# Questions at the Interface: A Two-Helix Binder and a SigE Family Sigma Factor

The target is a SigE family RNA polymerase sigma factor from Actinomycetes, possibly one domain of it.

Target sequence: MTDQDAATAFTEYFAARQTWLRGVAYMLCQDWHRADDLLQTTAMRLYARWPRADRIENLDAYARKILVNTFLAEQRSPWWKRVIPHWENTDGAVEAPDPSDALDLRAALAALPPRQRATVILRYYDELSVLEVAEILGCAPGTVKSQTARALTALRRTLTDEDAAADLAPATFTLINSARTAVHVEGSKP

Starting binder, the first template: DEEESESEEEKEEMIEIMLIILLLMLQMILEKIRNSGSGGSSEEILELLERYERFEERFKKRLE

Here is the predicted structure of the unmutated complex.
């Protein structure tokens, strides 16, 4: 396979999966801009391995593992690496979660330690088994279970507020309809 | 003797976390729409909505 053929095959593969992988990245980062940065790094790392892709039994699992481990590695970066010029995404605009909303689930998720956050997202957003998550994170299945339990404790506080929970039920229907309306208008031509 | 796969406490925990995930998915989709209001990918938003709807179905099953 020529270098051009490999690049085309990679581009087609990644284009077909980018919505899924960007969704996972968003859930980890809670920001589309950071999710795009994470996805870009994931694509570069996957492409570096692409000449051997025919030896990979499950490419989707492999791509997901790269994405999650890239996320975790970035969270362990030394402080100096996180204090790059702040003109875009970390300058004083490292947003404290905004508590003015009725329910601050994004803040609650972002407040989780990175491995706990990854555990919850892989288990419940990406619907992986305990064993699959344990393999990705390089830990014991019991650790996956304990990290899940800790994350749930923290997240439950967000849902025990009766006023916040009441606000969610009506808003859910409105949000779904708004999303469907926006997509229809965007894809529709008069 | 009570060899059930899930206790009532575990069942409630699962329901609560699935609700959290559903709401986070809605917030994700809405933010995507706001960011793509200038002509973003309708296909991506539709795919995210389909994923949300499948997850919502599983959530409703857990509520039975």

Every structure and every verdict on binding here is computed by a prediction model; none has been measured in an assay.

## Along the hydrophobic face of helix 1

Q: Is the E13S/L24F variant worse at binding the target than the template?

A: Yes, it is predicted to be far worse, so the template stays as it is. Both residues sit on the binder's helix 1. In the template, E13 forms a salt bridge with the target's R156, while L24 nestles among the target's M27, L105, R106 and L109. With S13 and F24 the model settles on no trustworthy placement, so there are no new contacts to read. Serine carries no charge to offer R156, which may be part of the trouble, but the trial cannot divide the blame between the two swaps.

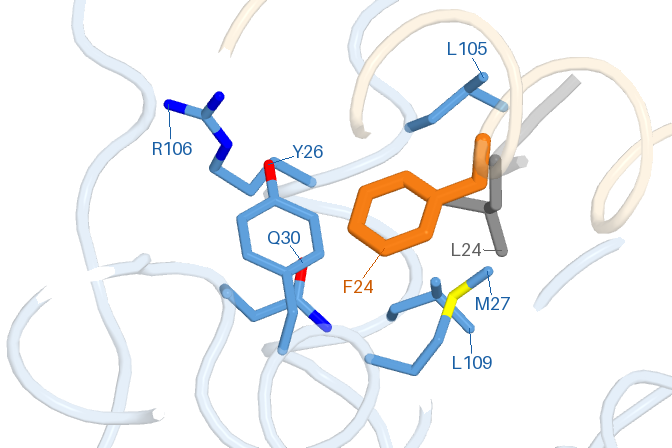
Close-up of L24F, with the old side chain in gray, the new one in orange and the target's Y26, M27, Q30, L105, R106 and L109 in blue. These views use one predicted model apiece and draw its polar contacts as dashes; the text goes by what most predictions agree on, which may be fewer bonds.

Q: Is the interaction with the target likely to be reinforced by M14W/M25V?

A: No, it is likely undermined, and by a large margin in the prediction; the template stands. These are helix 1 residues again. M14 rests against the target's Y124, and M25 against its M27 and Y125. The variant gives no reliable pose in which to look for W14 or V25. Tryptophan is much bulkier than methionine and valine is smaller, so a poorer fit is a reasonable guess, with neither swap singled out.

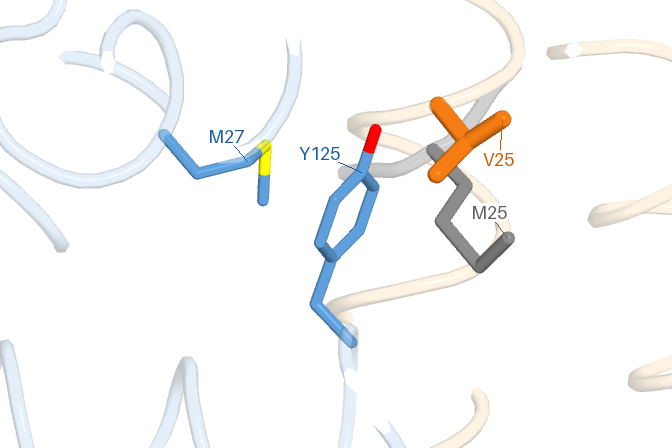
Close-up of M25V, with the target's M27 and Y125.

## Where both helices meet the target

Q: I was wondering whether you might tell me if the L19F/Y52W change makes this binder a weaker binder of the target.

A: Not weaker, just about equivalent by prediction, and the template is kept. L19, on helix 1, leans on the target's L159; Y52, on helix 2, leans on its I176. F19 and W52 only graze those same partners. Nearby, M25 lets go of the target's M27 while M28 picks it up, Q27 loses R106, and I33 loses A182. Both new side chains are still largely hydrophobic, which may be why the looser contacts cost so little.

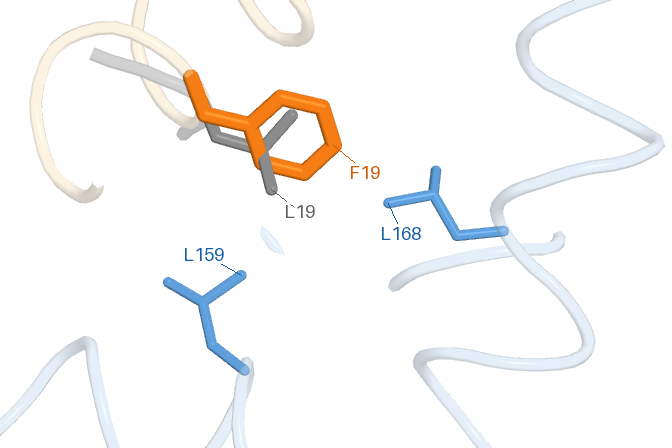
Close-up of L19F, with the target's L159 and L168.

Q: Does I20L/E44A compromise binding relative to the template?

A: Yes, it compromises it, and the predicted drop is large; the template does not change. On helix 1, I20 sits against the target's L105, L155 and L159. On helix 2, E44 touches the target's T19 and forms a salt bridge with its R22. The variant has no dependable pose, so the fate of each contact is unknown. Alanine cannot pair with R22, and that lost charge may matter, though I20L changes at the same time.

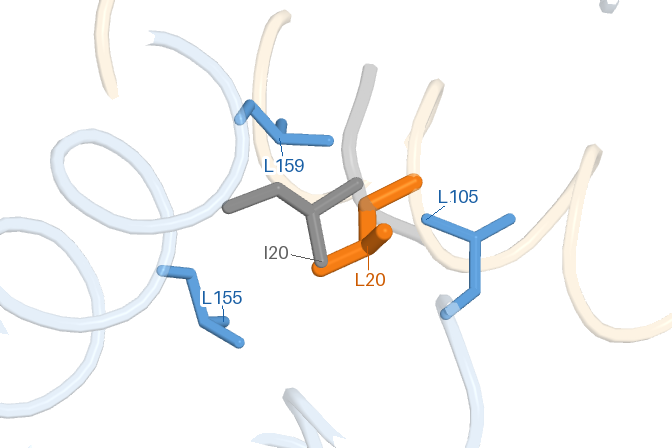
Close-up of I20L, with the target's L105, L155 and L159.

Q: Is the L30M/R51F variant worse at binding the target than the template?

A: Yes, far worse by prediction, and the template carries on. L30, on helix 1, touches the target's L175. R51, on helix 2, does more: its side chain hydrogen-bonds to the backbone of the target's Y125, lies against that residue, and forms a salt bridge with D126. The model finds no convincing placement for the variant. Phenylalanine has no positive charge for D126, a likely handicap, but L30M may contribute too.

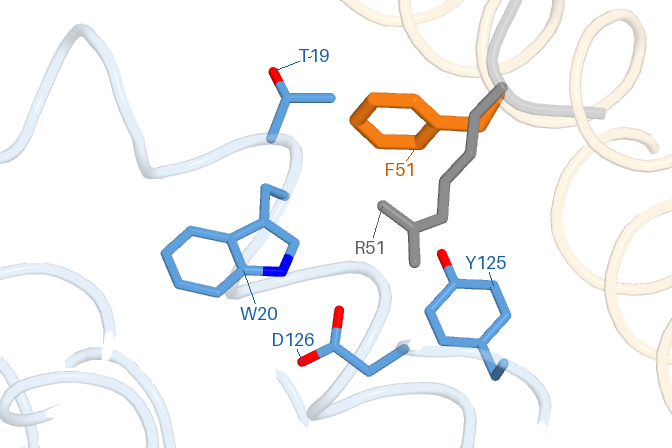
Close-up of R51F, laid onto the earlier design's pose, with the target's T19, W20, Y125 and D126.

## From R156 to the T19 corner

Q: Is the interaction with the target likely to be reinforced by E16L/R58K?

A: Yes, it is likely reinforced, and this variant becomes the new template. On helix 1, E16 lies against the target's R156 and forms a salt bridge with it. L16 gives up the bridge but still touches R156 and adds L159. On helix 2, K58 keeps R58's contact and salt bridge with the target's E127, presumably because lysine is also positively charged. Elsewhere, E31 loses its contact with the target's W32. The contacts do not show which swap brings the predicted gain.

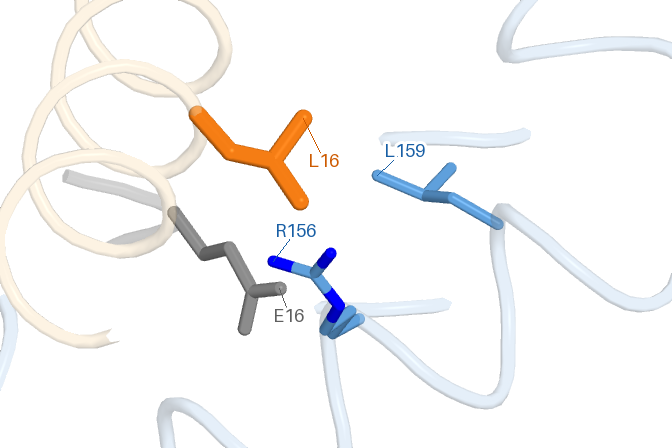
Close-up of E16L, with the target's R156 and L159.

Q: I was wondering whether you might tell me if the L48Y/E64Q change makes this binder a weaker binder of the target.

A: Not weaker; stronger, in fact, according to the prediction, and both swaps pass into the template. L48, on helix 2, touches only the target's T19. The Y48 side chain hydrogen-bonds to the backbone of the target's T19 and G23, and also rests against T19, G23 and W32. Residue 64, in a loop, has no steady target contact before or after. Tyrosine combines an aromatic ring with a polar hydroxyl, which probably suits this mixed corner. In exchange, E47 loses a hydrogen bond to T19 and M28 loses Y125.

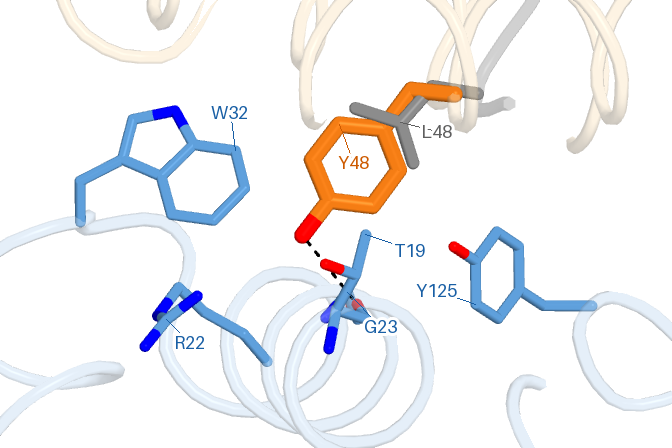
Close-up of L48Y, with the target's T19, R22, G23, W32 and Y125.

Q: Does E13P/K32I compromise binding relative to the template?

A: Yes, it is predicted to compromise it badly, so the template holds. E13, on helix 1, now rests against the target's L152; P13 merely grazes L152 and R156. Further along the helix, K32 touches the target's W32 but sits near R22, a like charge. I32 removes that clash of charges and keeps W32, yet the variant still falls far behind. Also lost are L16's contact with L152 and E44's with T19. Proline tends to disrupt helices, so it is a plausible culprit, though not an isolated one.

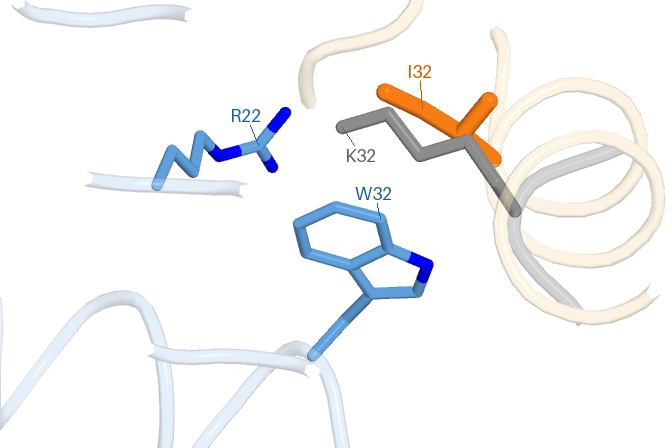
Close-up of K32I, with the target's R22 and W32.

Q: Is the L19M/Y48L variant worse at binding the target than the template?

A: Yes, it is predicted to be worse, and the template remains. On helix 1, L19 only skims the target's L175, and M19 has no steady contact at all. On helix 2, L48 still reaches the target's T19 and W32 but loses G23 and both hydrogen bonds to the backbone. E47 regains its hydrogen bond to T19, and M28 gains G23 and Y125, without making up the difference. Leucine has no hydroxyl to replace tyrosine's, a likely part of the loss, although L19M comes with it.

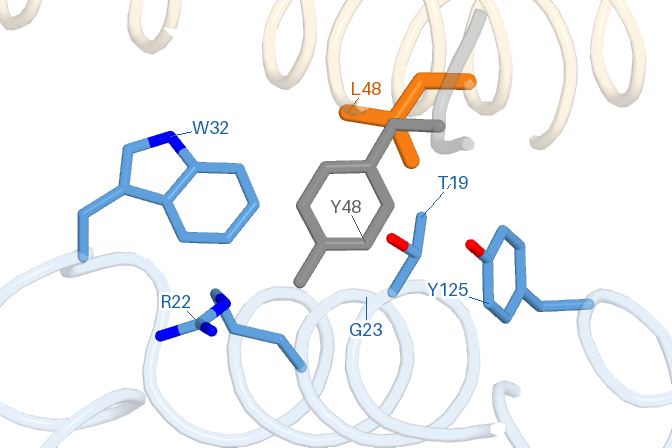
Close-up of Y48L, with the target's T19, R22, G23, W32 and Y125.

Q: Is the interaction with the target likely to be reinforced by E44L/Y48F?

A: No, it is likely undermined, with a large predicted loss, and the template is unchanged. Both residues are on helix 2. E44 holds the target's T19 and R22, with a salt bridge to R22; L44 touches W32 instead. Y48 gives way to F48, which loses the hydrogen bonds to T19 and G23 and lies against G23, Y26 and Y125. The whole pose shifts, so other contacts are reshuffled too. Together the swaps remove a negative charge and a hydroxyl, which may explain the fall without ranking the two.

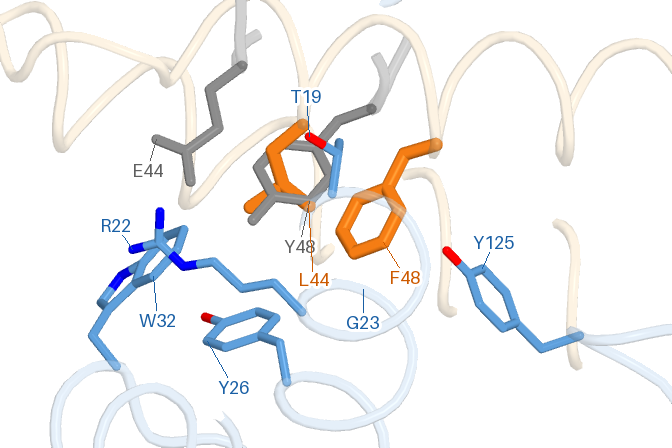
Close-up of Y48F and E44L, the old binder laid onto the new pose, with the target's T19, R22, G23, Y26, W32 and Y125.

## Around R106 and Y26

Q: I was wondering whether you might tell me if the Q27K/E31Q change makes this binder a weaker binder of the target.

A: Yes, a far weaker binder by prediction, and the template stays put. Both positions lie on helix 1. Q27 touches the target's R106, whereas K27 forms a new salt bridge with D101. E31 hydrogen-bonds to the target's Y26, rests against Y26 and W32, and forms a salt bridge with R106. Q31 keeps the hydrogen bond and W32 but loses the bridge. Neutral glutamine cannot offer R106 a charge, and this may outweigh what K27 gains.

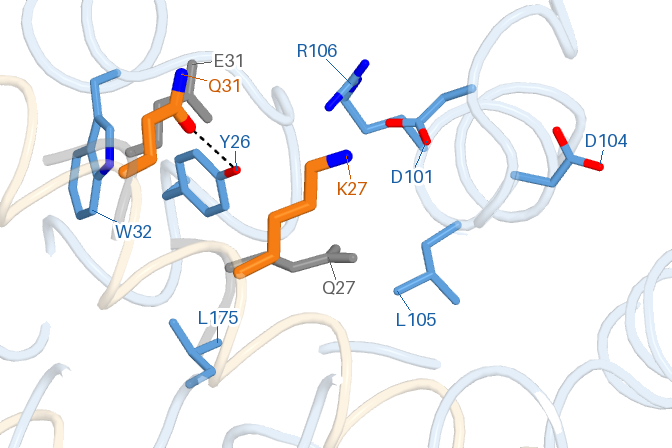
Close-up of E31Q and Q27K, with the target's Y26, W32, D101, D104, L105, R106 and L175.

## The Y124 side and its surroundings

Q: Does I17L/F55I compromise binding relative to the template?

A: No, it is a predicted improvement, and the variant becomes the template. On helix 1, I17 touches the target's Y124 and L152; L17 keeps both and adds V120. On helix 2, F55 skims Y124 and E127, while I55 settles against Y125 and E127. E13 also gains T148, M18 gains Y124 and L26 gains T172, though L16 loses R156. Fuller hydrophobic contact may explain the gain, but the two swaps share the credit.

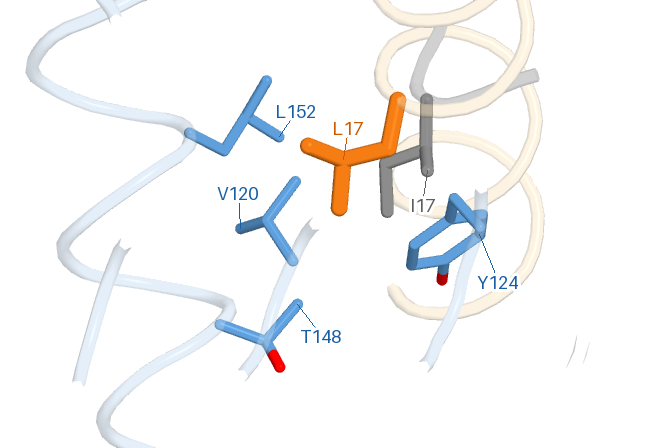
Close-up of I17L, with the target's V120, Y124, T148 and L152.

Q: Is the Q27I/N35Q variant worse at binding the target than the template?

A: No, it is predicted to be about equivalent, so the template is retained. On helix 1, Q27 only brushes the target's R106, while I27 rests against R106 and L168. Near the end of the same helix, N35 brushes the target's W32, and Q35 makes firmer contact with it. More contact brings no predicted gain here, and the contacts themselves do not say why.

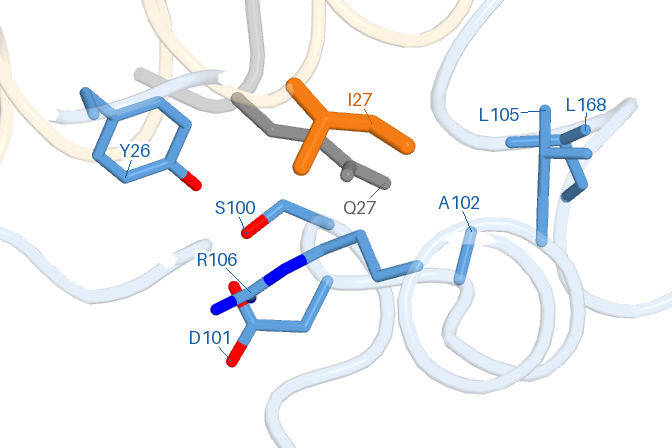
Close-up of Q27I, with the target's Y26, S100, D101, A102, L105, R106 and L168.

Q: Is the interaction with the target likely to be reinforced by K32S/R51K?

A: No, it is likely left about as it is, and the template is kept. On helix 1, S32 still touches the target's W32, as K32 does. On helix 2, K51 keeps R51's side-chain hydrogen bond to the backbone of Y125, its contact with Y125 and its salt bridge with E127, losing only the bridge to D126. Lysine preserves the positive charge, which probably explains the tolerance at this position.

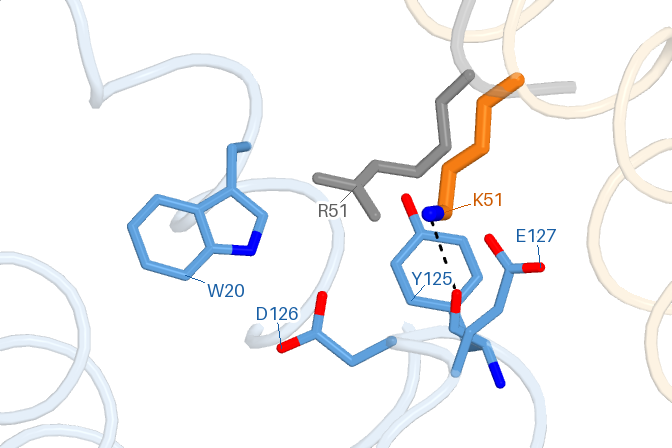
Close-up of R51K, with the target's W20, Y125, D126 and E127.

## Back to R156 and R106

Q: I was wondering whether you might tell me if the L16E/E47Q change makes this binder a weaker binder of the target.

A: Not weaker, just about equivalent in the prediction, and the template stands. L16, on helix 1, touches the target's L152 and V183. E16 keeps L152, drops V183 and forms a salt bridge with R156. On helix 2, Q47 rests against T19 just as E47 does. The charge pairing with R156 may offset the lost hydrophobic contact.

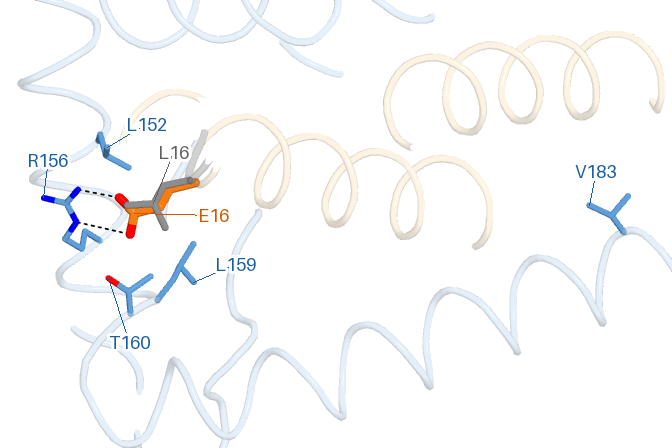
Close-up of L16E, with the target's L152, R156, L159, T160 and V183.

Q: Does L16E/E31D compromise binding relative to the template?

A: No, it roughly matches it by prediction, and the template is not replaced. On helix 1, E16 again trades the target's V183 for a salt bridge with R156. D31 keeps E31's hydrogen bond to Y26, its contact with W32 and its salt bridge with R106, losing only the packing against Y26. Aspartate is shorter but still negatively charged, which may be what counts beside R106.

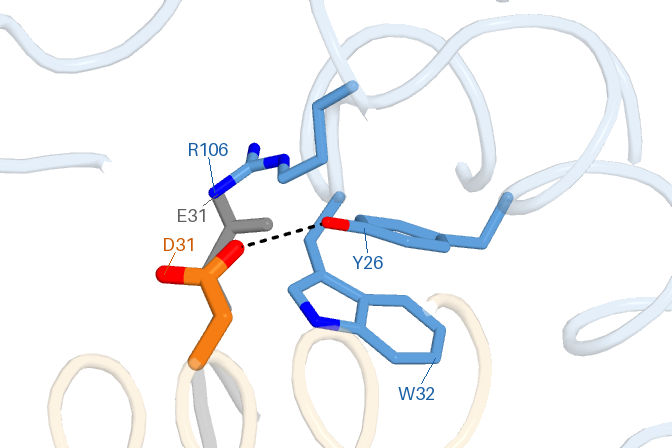
Close-up of E31D, with the target's Y26, W32 and R106.

## The finished design

The best design overall is the I17L/F55I variant, which also carries E16L, R58K, L48Y and E64Q. It is predicted to bind far better than the starting binder.

Final sequence: DEEESESEEEKEEMILLMLIILLLMLQMILEKIRNSGSGGSSEEILEYLERYERIEEKFKKRLQ

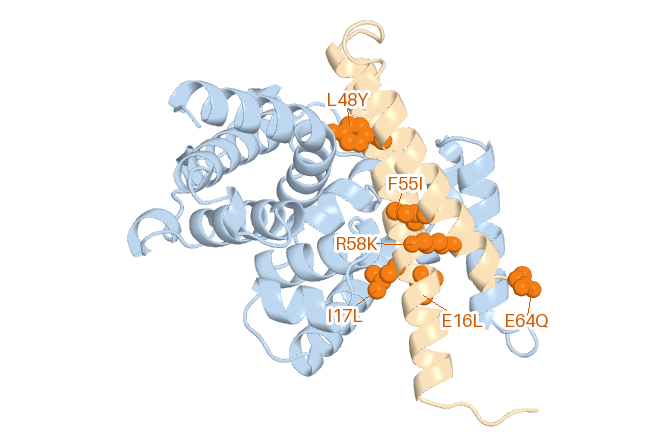
The whole final complex, with the target in pale blue, the binder in pale orange and the side chains that differ from the start as orange spheres.

## What this target wants from a binder

The predictions favor a hydrophobic strip on helix 1. M14, L17, I20, L24 and M25 face the target's Y124, L105, M27 and their neighbors, and swaps at 14, 20, 24 and 25 all appear in variants that fall far behind, even when the new residue is hydrophobic too. Each has a partner swap, so fit at any single position remains a suspicion.

Around that strip, charge should match charge. The predictions favor a negative residue at 31 for R106, where aspartate serves about as well as glutamate, and glutamate at 44 for R22. They favor a positive residue at 51 for D126 and E127, and at 58 for E127. At 48, tyrosine looks best for the T19 and G23 backbone; leucine and phenylalanine both appear in losing pairs.

Some positions look forgiving. Leucine and glutamate seem interchangeable at 16, and 19, 27, 32, 47 and 52 each accept at least one swap at little predicted cost. What to avoid, with the doubt that paired swaps leave, is proline at 13, a neutral side chain at 31, 44 or 51, and the loss of tyrosine's hydroxyl at 48.